# Reading a nanobody interface with a phage head-tail adapter protein

The target is a phage head-tail adapter protein from Sphingobium, possibly a single domain of it: MGMPVADLAAIHAAFADPVVYTGAGLTAAPLTAICSDVPADAFLGAGATARHISFEFRASDLPSAPGKGDIIVHDGVNWSVIDIVRRRDIAAWSLSVEKAL

The starting binder is a nanobody of 113 residues: DVQLVESGGGLVQPGGSLRLSCAASESISSFYLMAWYRQGPGEQRELVAVILRDGSTNYADSVKGRFTISRDNAKNMVYLLMSNLRPEDTAVYYCNRGSDGPWGQGTQVTVSS

Predicted structure:
Amino acid sequence: MGMPVADLAAIHAAFADPVVYTGAGLTAAPLTAICSDVPADAFLGAGATARHISFEFRASDLPSAPGKGDIIVHDGVNWSVIDIVRRRDIAAWSLSVEKAL
Amino acid sequence: DVQLVESGGGLVQPGGSLRLSCAASESISSFYLMAWYRQGPGEQRELVAVILRDGSTNYADSVKGRFTISRDNAKNMVYLLMSNLRPEDTAVYYCNRGSDGPWGQGTQVTVSS
């Protein structure tokens, strides 16, 4: 067996920030998510200069699957979900985002 | 499947240092997290240190200030630098990435005078 669920929860608690989530059956719900901000060349190949921003949510915290266009507010910035990956290895959703207009 | 192989354990005196290594069979740059665990005699495996893809780290209270986790994506290596070792740090140490599947064999650390 891999990592116990309790350890995944403890890791989330150690790294996650407060956010406000709208989507997946929620309206302006206070949740926690791990924010990742890495150079986009790790995802898009050599020559890319953009930043890749994503939020990781515990799957248990969302009542249904997230959708493109869902809104995440983090540190006063509105983010819109543009890509969705289910991370079963860490029981999470990884949501790639762009700034909302 | 990803294989993780631990090494670098041994016998050290209290106050000593060791660096453990975790070699991965695939690129670790895509892993969201890597962790070190330890299991002492008759005990359950316990989480010791975590490193995320962005380099952020967290430690169990019992090892804070003494242990350092790090990663070298170019070498596909994760390390645990252990300083000021104590007899209670005696355990088999394992690395893990959060996947389902068997644990590796681990590497034994024994702290004894």

At the starting site, the target presents a helix carrying D7, I11, A14 and F15, strand residues E56 and R87, a loop carrying D89 and I90, and its N-terminal M1, G2 and M3. The binder meets them with its three CDR loops and some framework residues.

Every structure and binding outcome here is a prediction from modeled complexes, and none is measured. Numbering runs sequentially along each chain and follows no antibody scheme. All swaps are in the binder, and each variant is compared with the parent sequence, meaning the best design so far.

## CDR2 and its surroundings

Problem: What happens when CDR2 receives L52V and R53S?

Solution: Predicted binding is much weaker, so the parent sequence stays. In the parent, binder L52 packs against target F15, while R53 only grazes target S36. The variant has no reliable modeled placement. Valine may be too short to reach F15, but the two swaps cannot be judged separately.

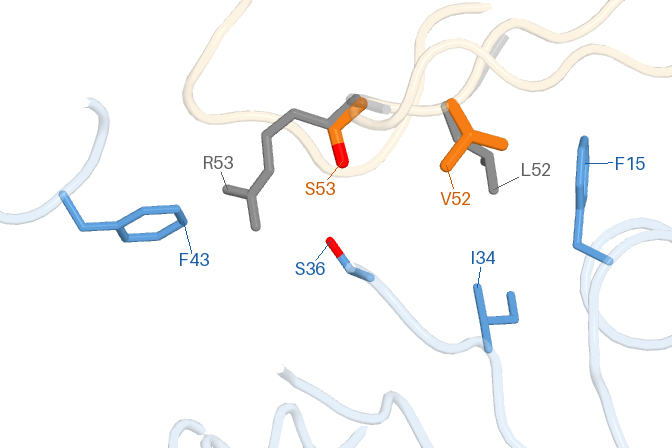
L52V and R53S are overlaid on the parent's pose near target F15, I34, S36 and F43, with old side chains gray, new ones orange and target residues blue. The close-ups each come from a single predicted structure, whose polar contacts are dashed; the text follows the consensus of the predictions, so the two can differ.

Problem: How does the binder fare with S30F in CDR1 and N58R in CDR2?

Solution: It is a far poorer predicted binder, and both swaps are dropped. Binder S30 lies at the fringe of target R87, and N58 rests on target A14 and F15. With the larger side chains, the complex cannot be modeled with confidence. A long, charged arginine may suit that nonpolar helix surface badly, though S30F could also be responsible.

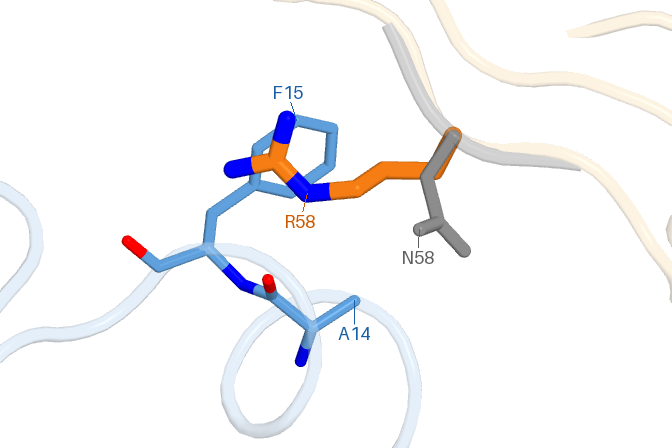
N58R is overlaid on the parent's pose beside target A14 and F15.

Problem: What does L52R do on its own?

Solution: The swap makes predicted binding much weaker and is discarded. Leucine gives target F15 a nonpolar partner, whereas arginine brings a charge that is costly to shield from water. That mismatch may explain why no dependable pose emerges.

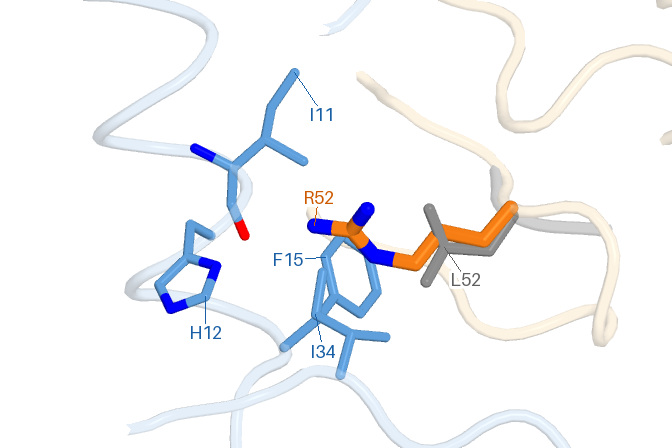
L52R is overlaid on the parent's pose among target I11, H12, F15 and I34.

Problem: How does an aromatic side chain, L52W, compare with leucine?

Solution: This variant is a much poorer predicted binder, leaving the parent in place. Tryptophan could in principle stack with target F15, yet its complex has no trustworthy placement. The space that leucine occupies may not accommodate a broad, rigid ring system.

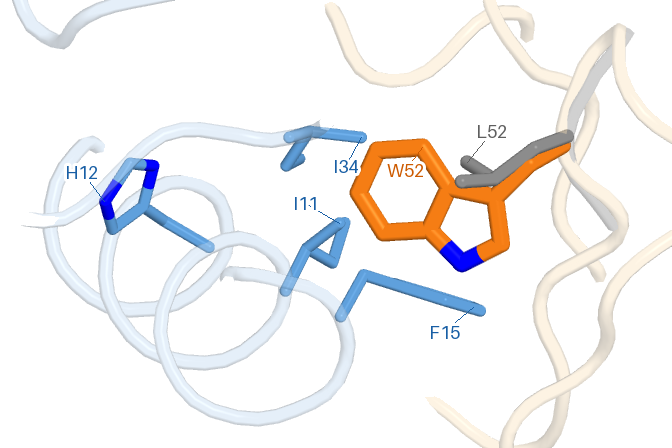
L52W is overlaid on the parent's pose near target I11, H12, F15 and I34.

Problem: What is the effect of L52E?

Solution: Predicted binding is far weaker, and leucine stays. Glutamate replaces the hydrocarbon contact against target F15 with a carboxylate, and the pose becomes uncertain. Since both charges fare badly here, the position probably needs nonpolar character.

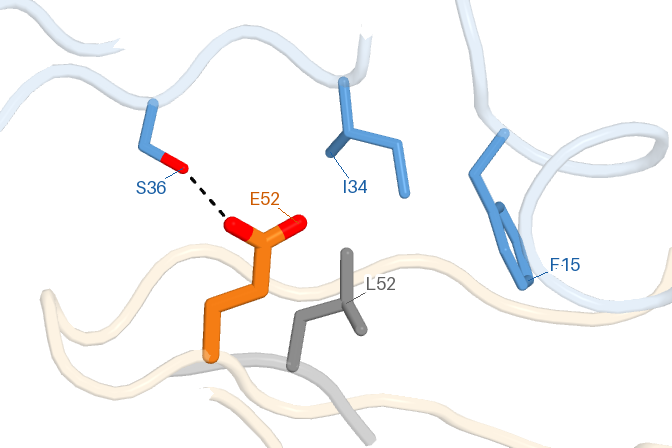
L52E is shown with target F15, I34 and S36.

Problem: What follows from pairing L52Y with G101A in CDR3?

Solution: The pair yields a much poorer predicted binder and is set aside. Binder G101 only brushes target M1 and G2 in the parent, and the variant cannot be placed reliably. Tyrosine may disturb the fit against target F15, as tryptophan seems to, but the role of G101A is unresolved.

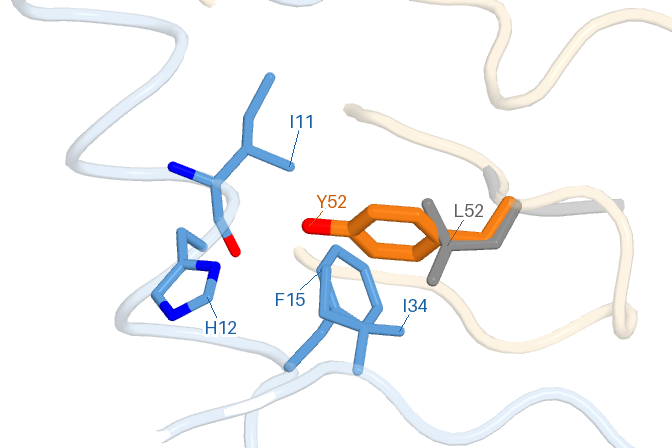
L52Y is overlaid on the parent's pose beside target I11, H12, F15 and I34.

Problem: How do two leucines in CDR2, D54L and N58L, affect the design?

Solution: With them, predicted binding is much weaker, so neither is kept. Binder D54 makes only glancing contact with target C35 and V38, while N58 lies against target A14 and F15. Leucine looks plausible at both places, yet no confident model of the complex results. The contacts do not explain this.

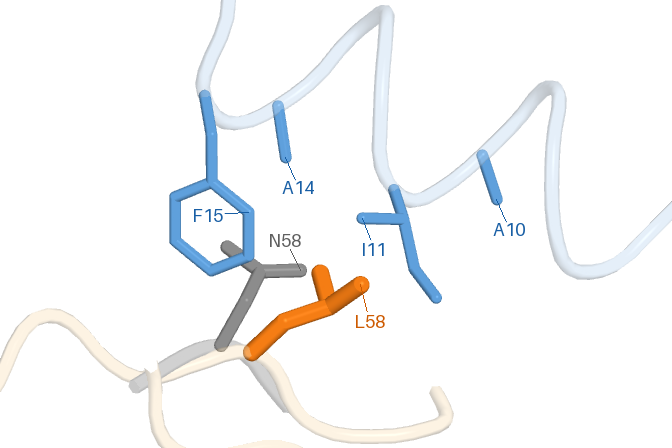
N58L is shown with target A10, I11, A14 and F15.

## The CDR loops along the target's strands and N-terminus

Problem: What happens with L33I in CDR1 and D54F in CDR2?

Solution: Predicted binding is stronger, and this variant becomes the parent sequence. Binder I33 keeps leucine's packing against target I11 and I90, although the M3 contact is absent from this model. Where aspartate hardly reached the target, F54 lies against target S36, V38 and F43. Binder L52 also gains target I34, and the backbone of binder S30 hydrogen-bonds to target R87.

The aromatic ring plausibly extends the nonpolar interface onto the strand. Because the swaps arrive together, neither can take sole credit.

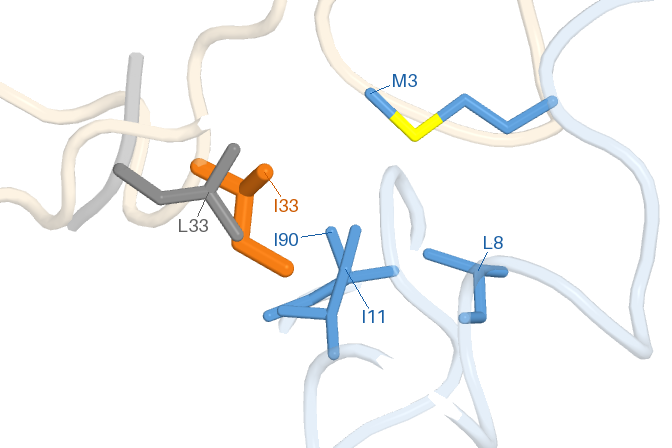
L33I is shown among target M3, L8, I11 and I90.

Problem: What does G101S do in CDR3?

Solution: It gives a better predicted binder and joins L33I and D54F in the parent sequence. In the preceding parent, binder G101 forms a backbone hydrogen bond with target G2, whereas S101 scarcely meets target M1 and G2. Direct contacts therefore do not account for the gain. Serine is less flexible than glycine and might steady the loop.

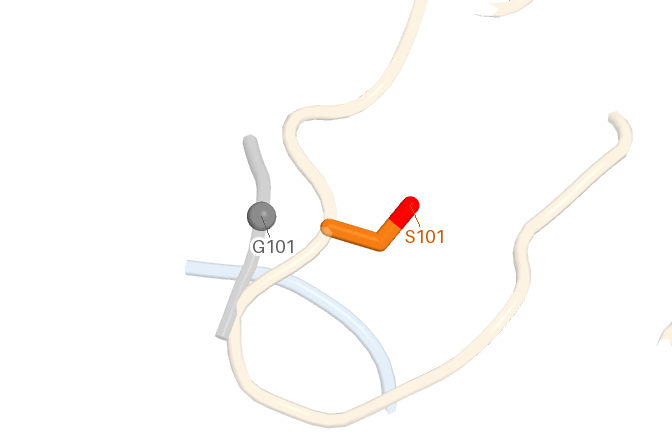
G101S is shown with no target residue close enough to be drawn.

Problem: How does CDR1 respond to S30R and I33F?

Solution: Predicted binding becomes far weaker, and the parent is retained. Binder R30 makes no lasting target contact, losing the backbone hydrogen bond to target R87. Binder I33 packs against target M3, I11 and I90 in the current parent, but F33 keeps only I11. Binder L52 loses target I34, and binder N96 loses its packing and hydrogen bond with target M3. A bulky ring could displace these neighbors, and arginine could be repelled by R87.

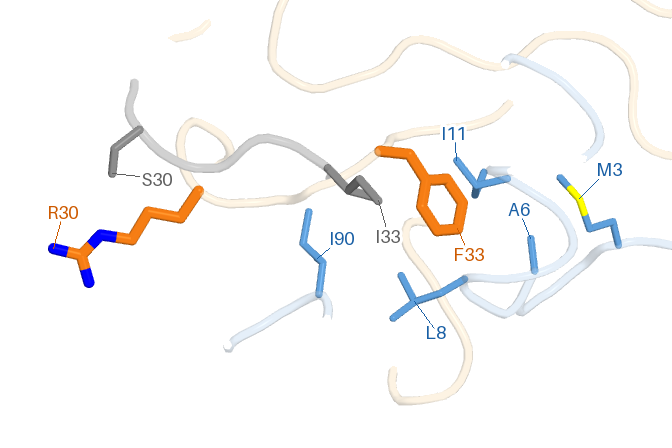
I33F and S30R are shown with target M3, A6, L8, I11 and I90.

Problem: What results from F54I in CDR2 with S99E in CDR3?

Solution: The variant is a poorer predicted binder and is not carried forward. Binder I54 touches target S36 but loses V38. Binder E99 preserves the backbone pairing with target G2 and D89, but lacks serine's additional hydrogen bond to the D89 backbone and brings a negative charge near that acidic residue. Binder Y32 gains packing and a hydrogen bond with target S94, while both Y32 and L52 lose target I34. Either swap could account for the decline.

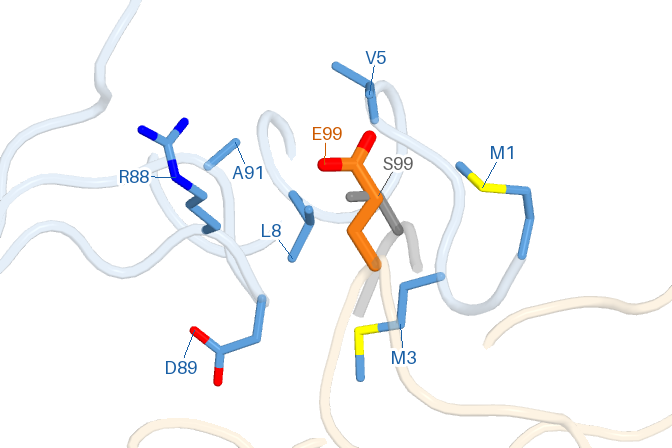
S99E is shown with target M1, M3, V5, L8, R88, D89 and A91.

Problem: What is the effect of S56M in CDR2?

Solution: Predicted binding is about the same, so the parent keeps serine. Both side chains rest against target F15, and the variant loses the contact between binder Y32 and target I34. Methionine's extra length finds no new partner, which suggests some tolerance here but little to gain.

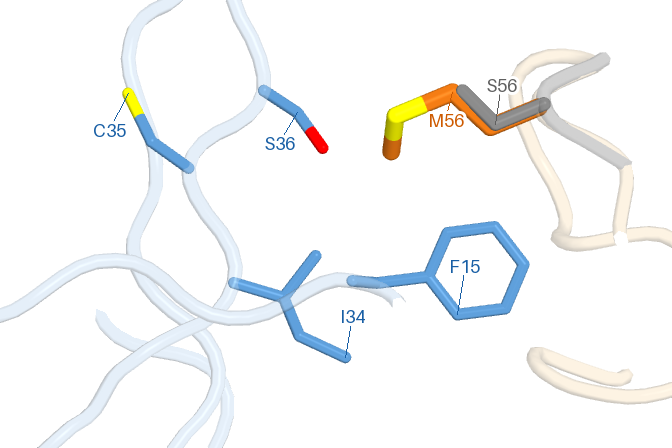
S56M is shown beside target F15, I34, C35 and S36.

Problem: What happens when I33M accompanies F54D, a return to the starting aspartate?

Solution: A far poorer predicted binder results, and the parent stands. Binder M33 holds target M3 and I11 but loses I90. Binder D54 has no stable target contact in place of phenylalanine's packing on S36 and V38, and binder Y32 and L52 both lose target I34. This fits a role for F54 in holding CDR2 against the strand, although I33M may share the cost.

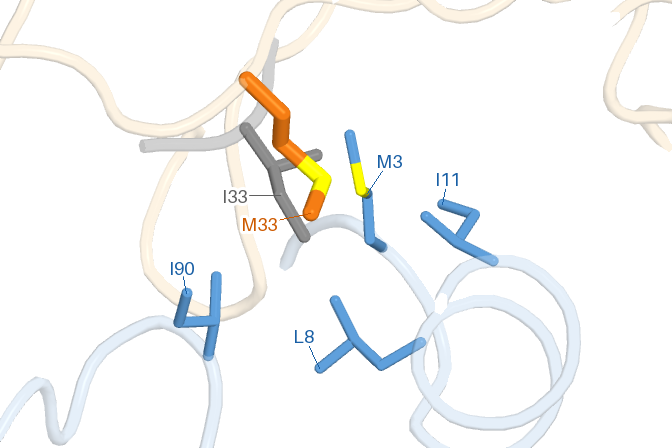
I33M is shown among target M3, L8, I11 and I90.

## Around the target's helix and N-terminus

Problem: What does the extra carbon of V50I do in CDR2?

Solution: It makes predicted binding weaker, so valine remains. Both residues pack against target I11 and F15, and the contacts alone offer no explanation. Valine may already fill the available space.

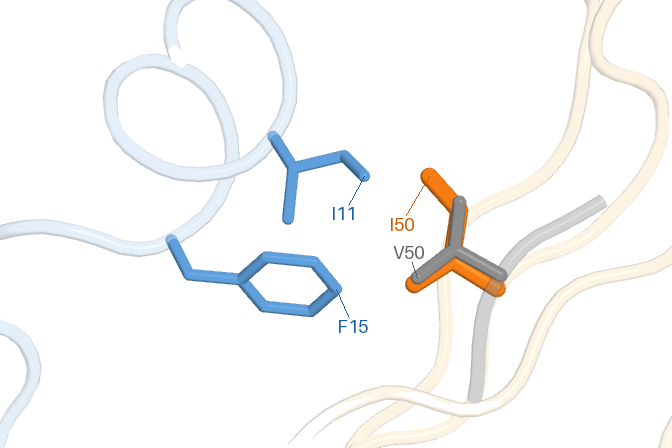
V50I is shown against target I11 and F15.

Problem: How does V50I fare together with A35S in CDR1?

Solution: Predicted binding is much weaker than the parent's, and both swaps are dropped. Binder S35, like alanine, only skims target M3, while I50 now keeps target I11 but loses F15. Binder Y37 gains target P4, but binder N96 loses its packing and hydrogen bond with M3. The decline exceeds that of V50I alone, suggesting that a polar hydroxyl at position 35 adds a penalty in this setting.

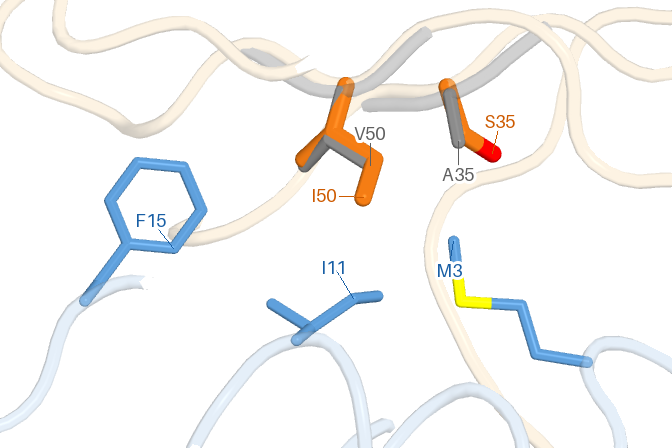
V50I and A35S are shown with target M3, I11 and F15.

Problem: What comes of T57W in CDR2 and S99Y in CDR3?

Solution: This is a much poorer predicted binder, and the parent is unchanged. Binder W57 remains as marginal to target F15 as threonine is. Binder Y99 keeps the backbone pairing with target G2 and D89 and adds packing on target V5, but loses serine's additional hydrogen bond to the D89 backbone. Glutamate loses that bond too, hinting that it matters, though neither swap at 99 is tested alone.

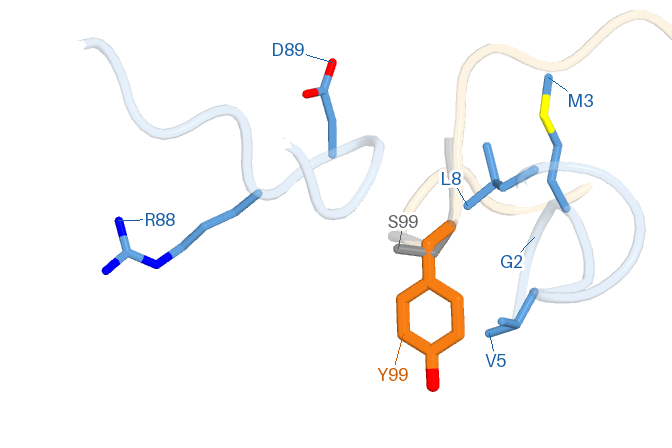
S99Y is shown with target G2, M3, V5, L8, R88 and D89.

## What this target wants from a binder

The best design carries L33I, D54F and G101S. It has a confidently modeled interface and is a far better predicted binder than the start.

Its sequence is: DVQLVESGGGLVQPGGSLRLSCAASESISSFYIMAWYRQGPGEQRELVAVILRFGSTNYADSVKGRFTISRDNAKNMVYLLMSNLRPEDTAVYYCNRGSDSPWGQGTQVTVSS

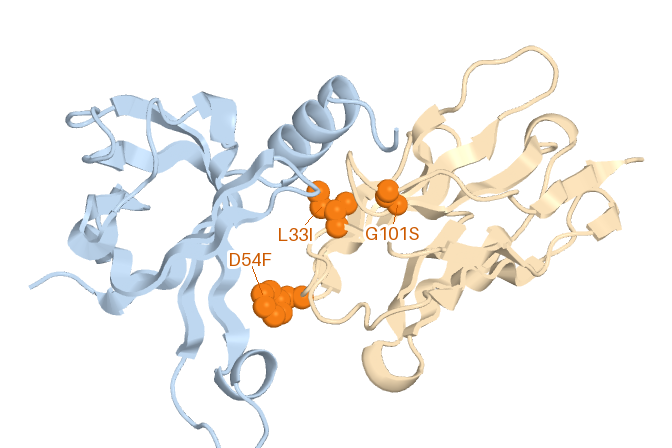
The whole final complex is shown with the target pale blue, the binder pale orange and the side chains that differ from the start as orange spheres.

The predictions favor closely fitted aliphatic side chains at the center of the interface. Binder I33 meets target M3, I11 and I90, V50 meets target I11 and F15, and L52 meets target F15 and I34. Beside them, the favored design has an aromatic F54 on target S36 and V38, a swap whose predicted benefit is seen only together with L33I. Binder Y32 packs against target I34, E56, R87 and I90, and N58 against target A14 and F15.

Polar contacts secure the target's N-terminus and its D89 loop. Binder N96, G98 and W103 hydrogen-bond to the N-terminal backbone, and the small S99 bonds to both target G2 and D89. Binder R97 forms a salt bridge with target D89, Y37 hydrogen-bonds to target D7, and the S30 backbone bonds to target R87. Serine is favored over glycine at binder position 101, despite little direct contact.

The predictions argue most clearly against charge or aromatic bulk at binder position 52 and against enlarging V50 to isoleucine. Paired swaps also suggest caution with large residues at 30, 57 and 99, phenylalanine or methionine at 33, serine at 35, and replacing F54 or N58. Added hydrophobic bulk is favored only where the target seems to have room and a surface to meet it.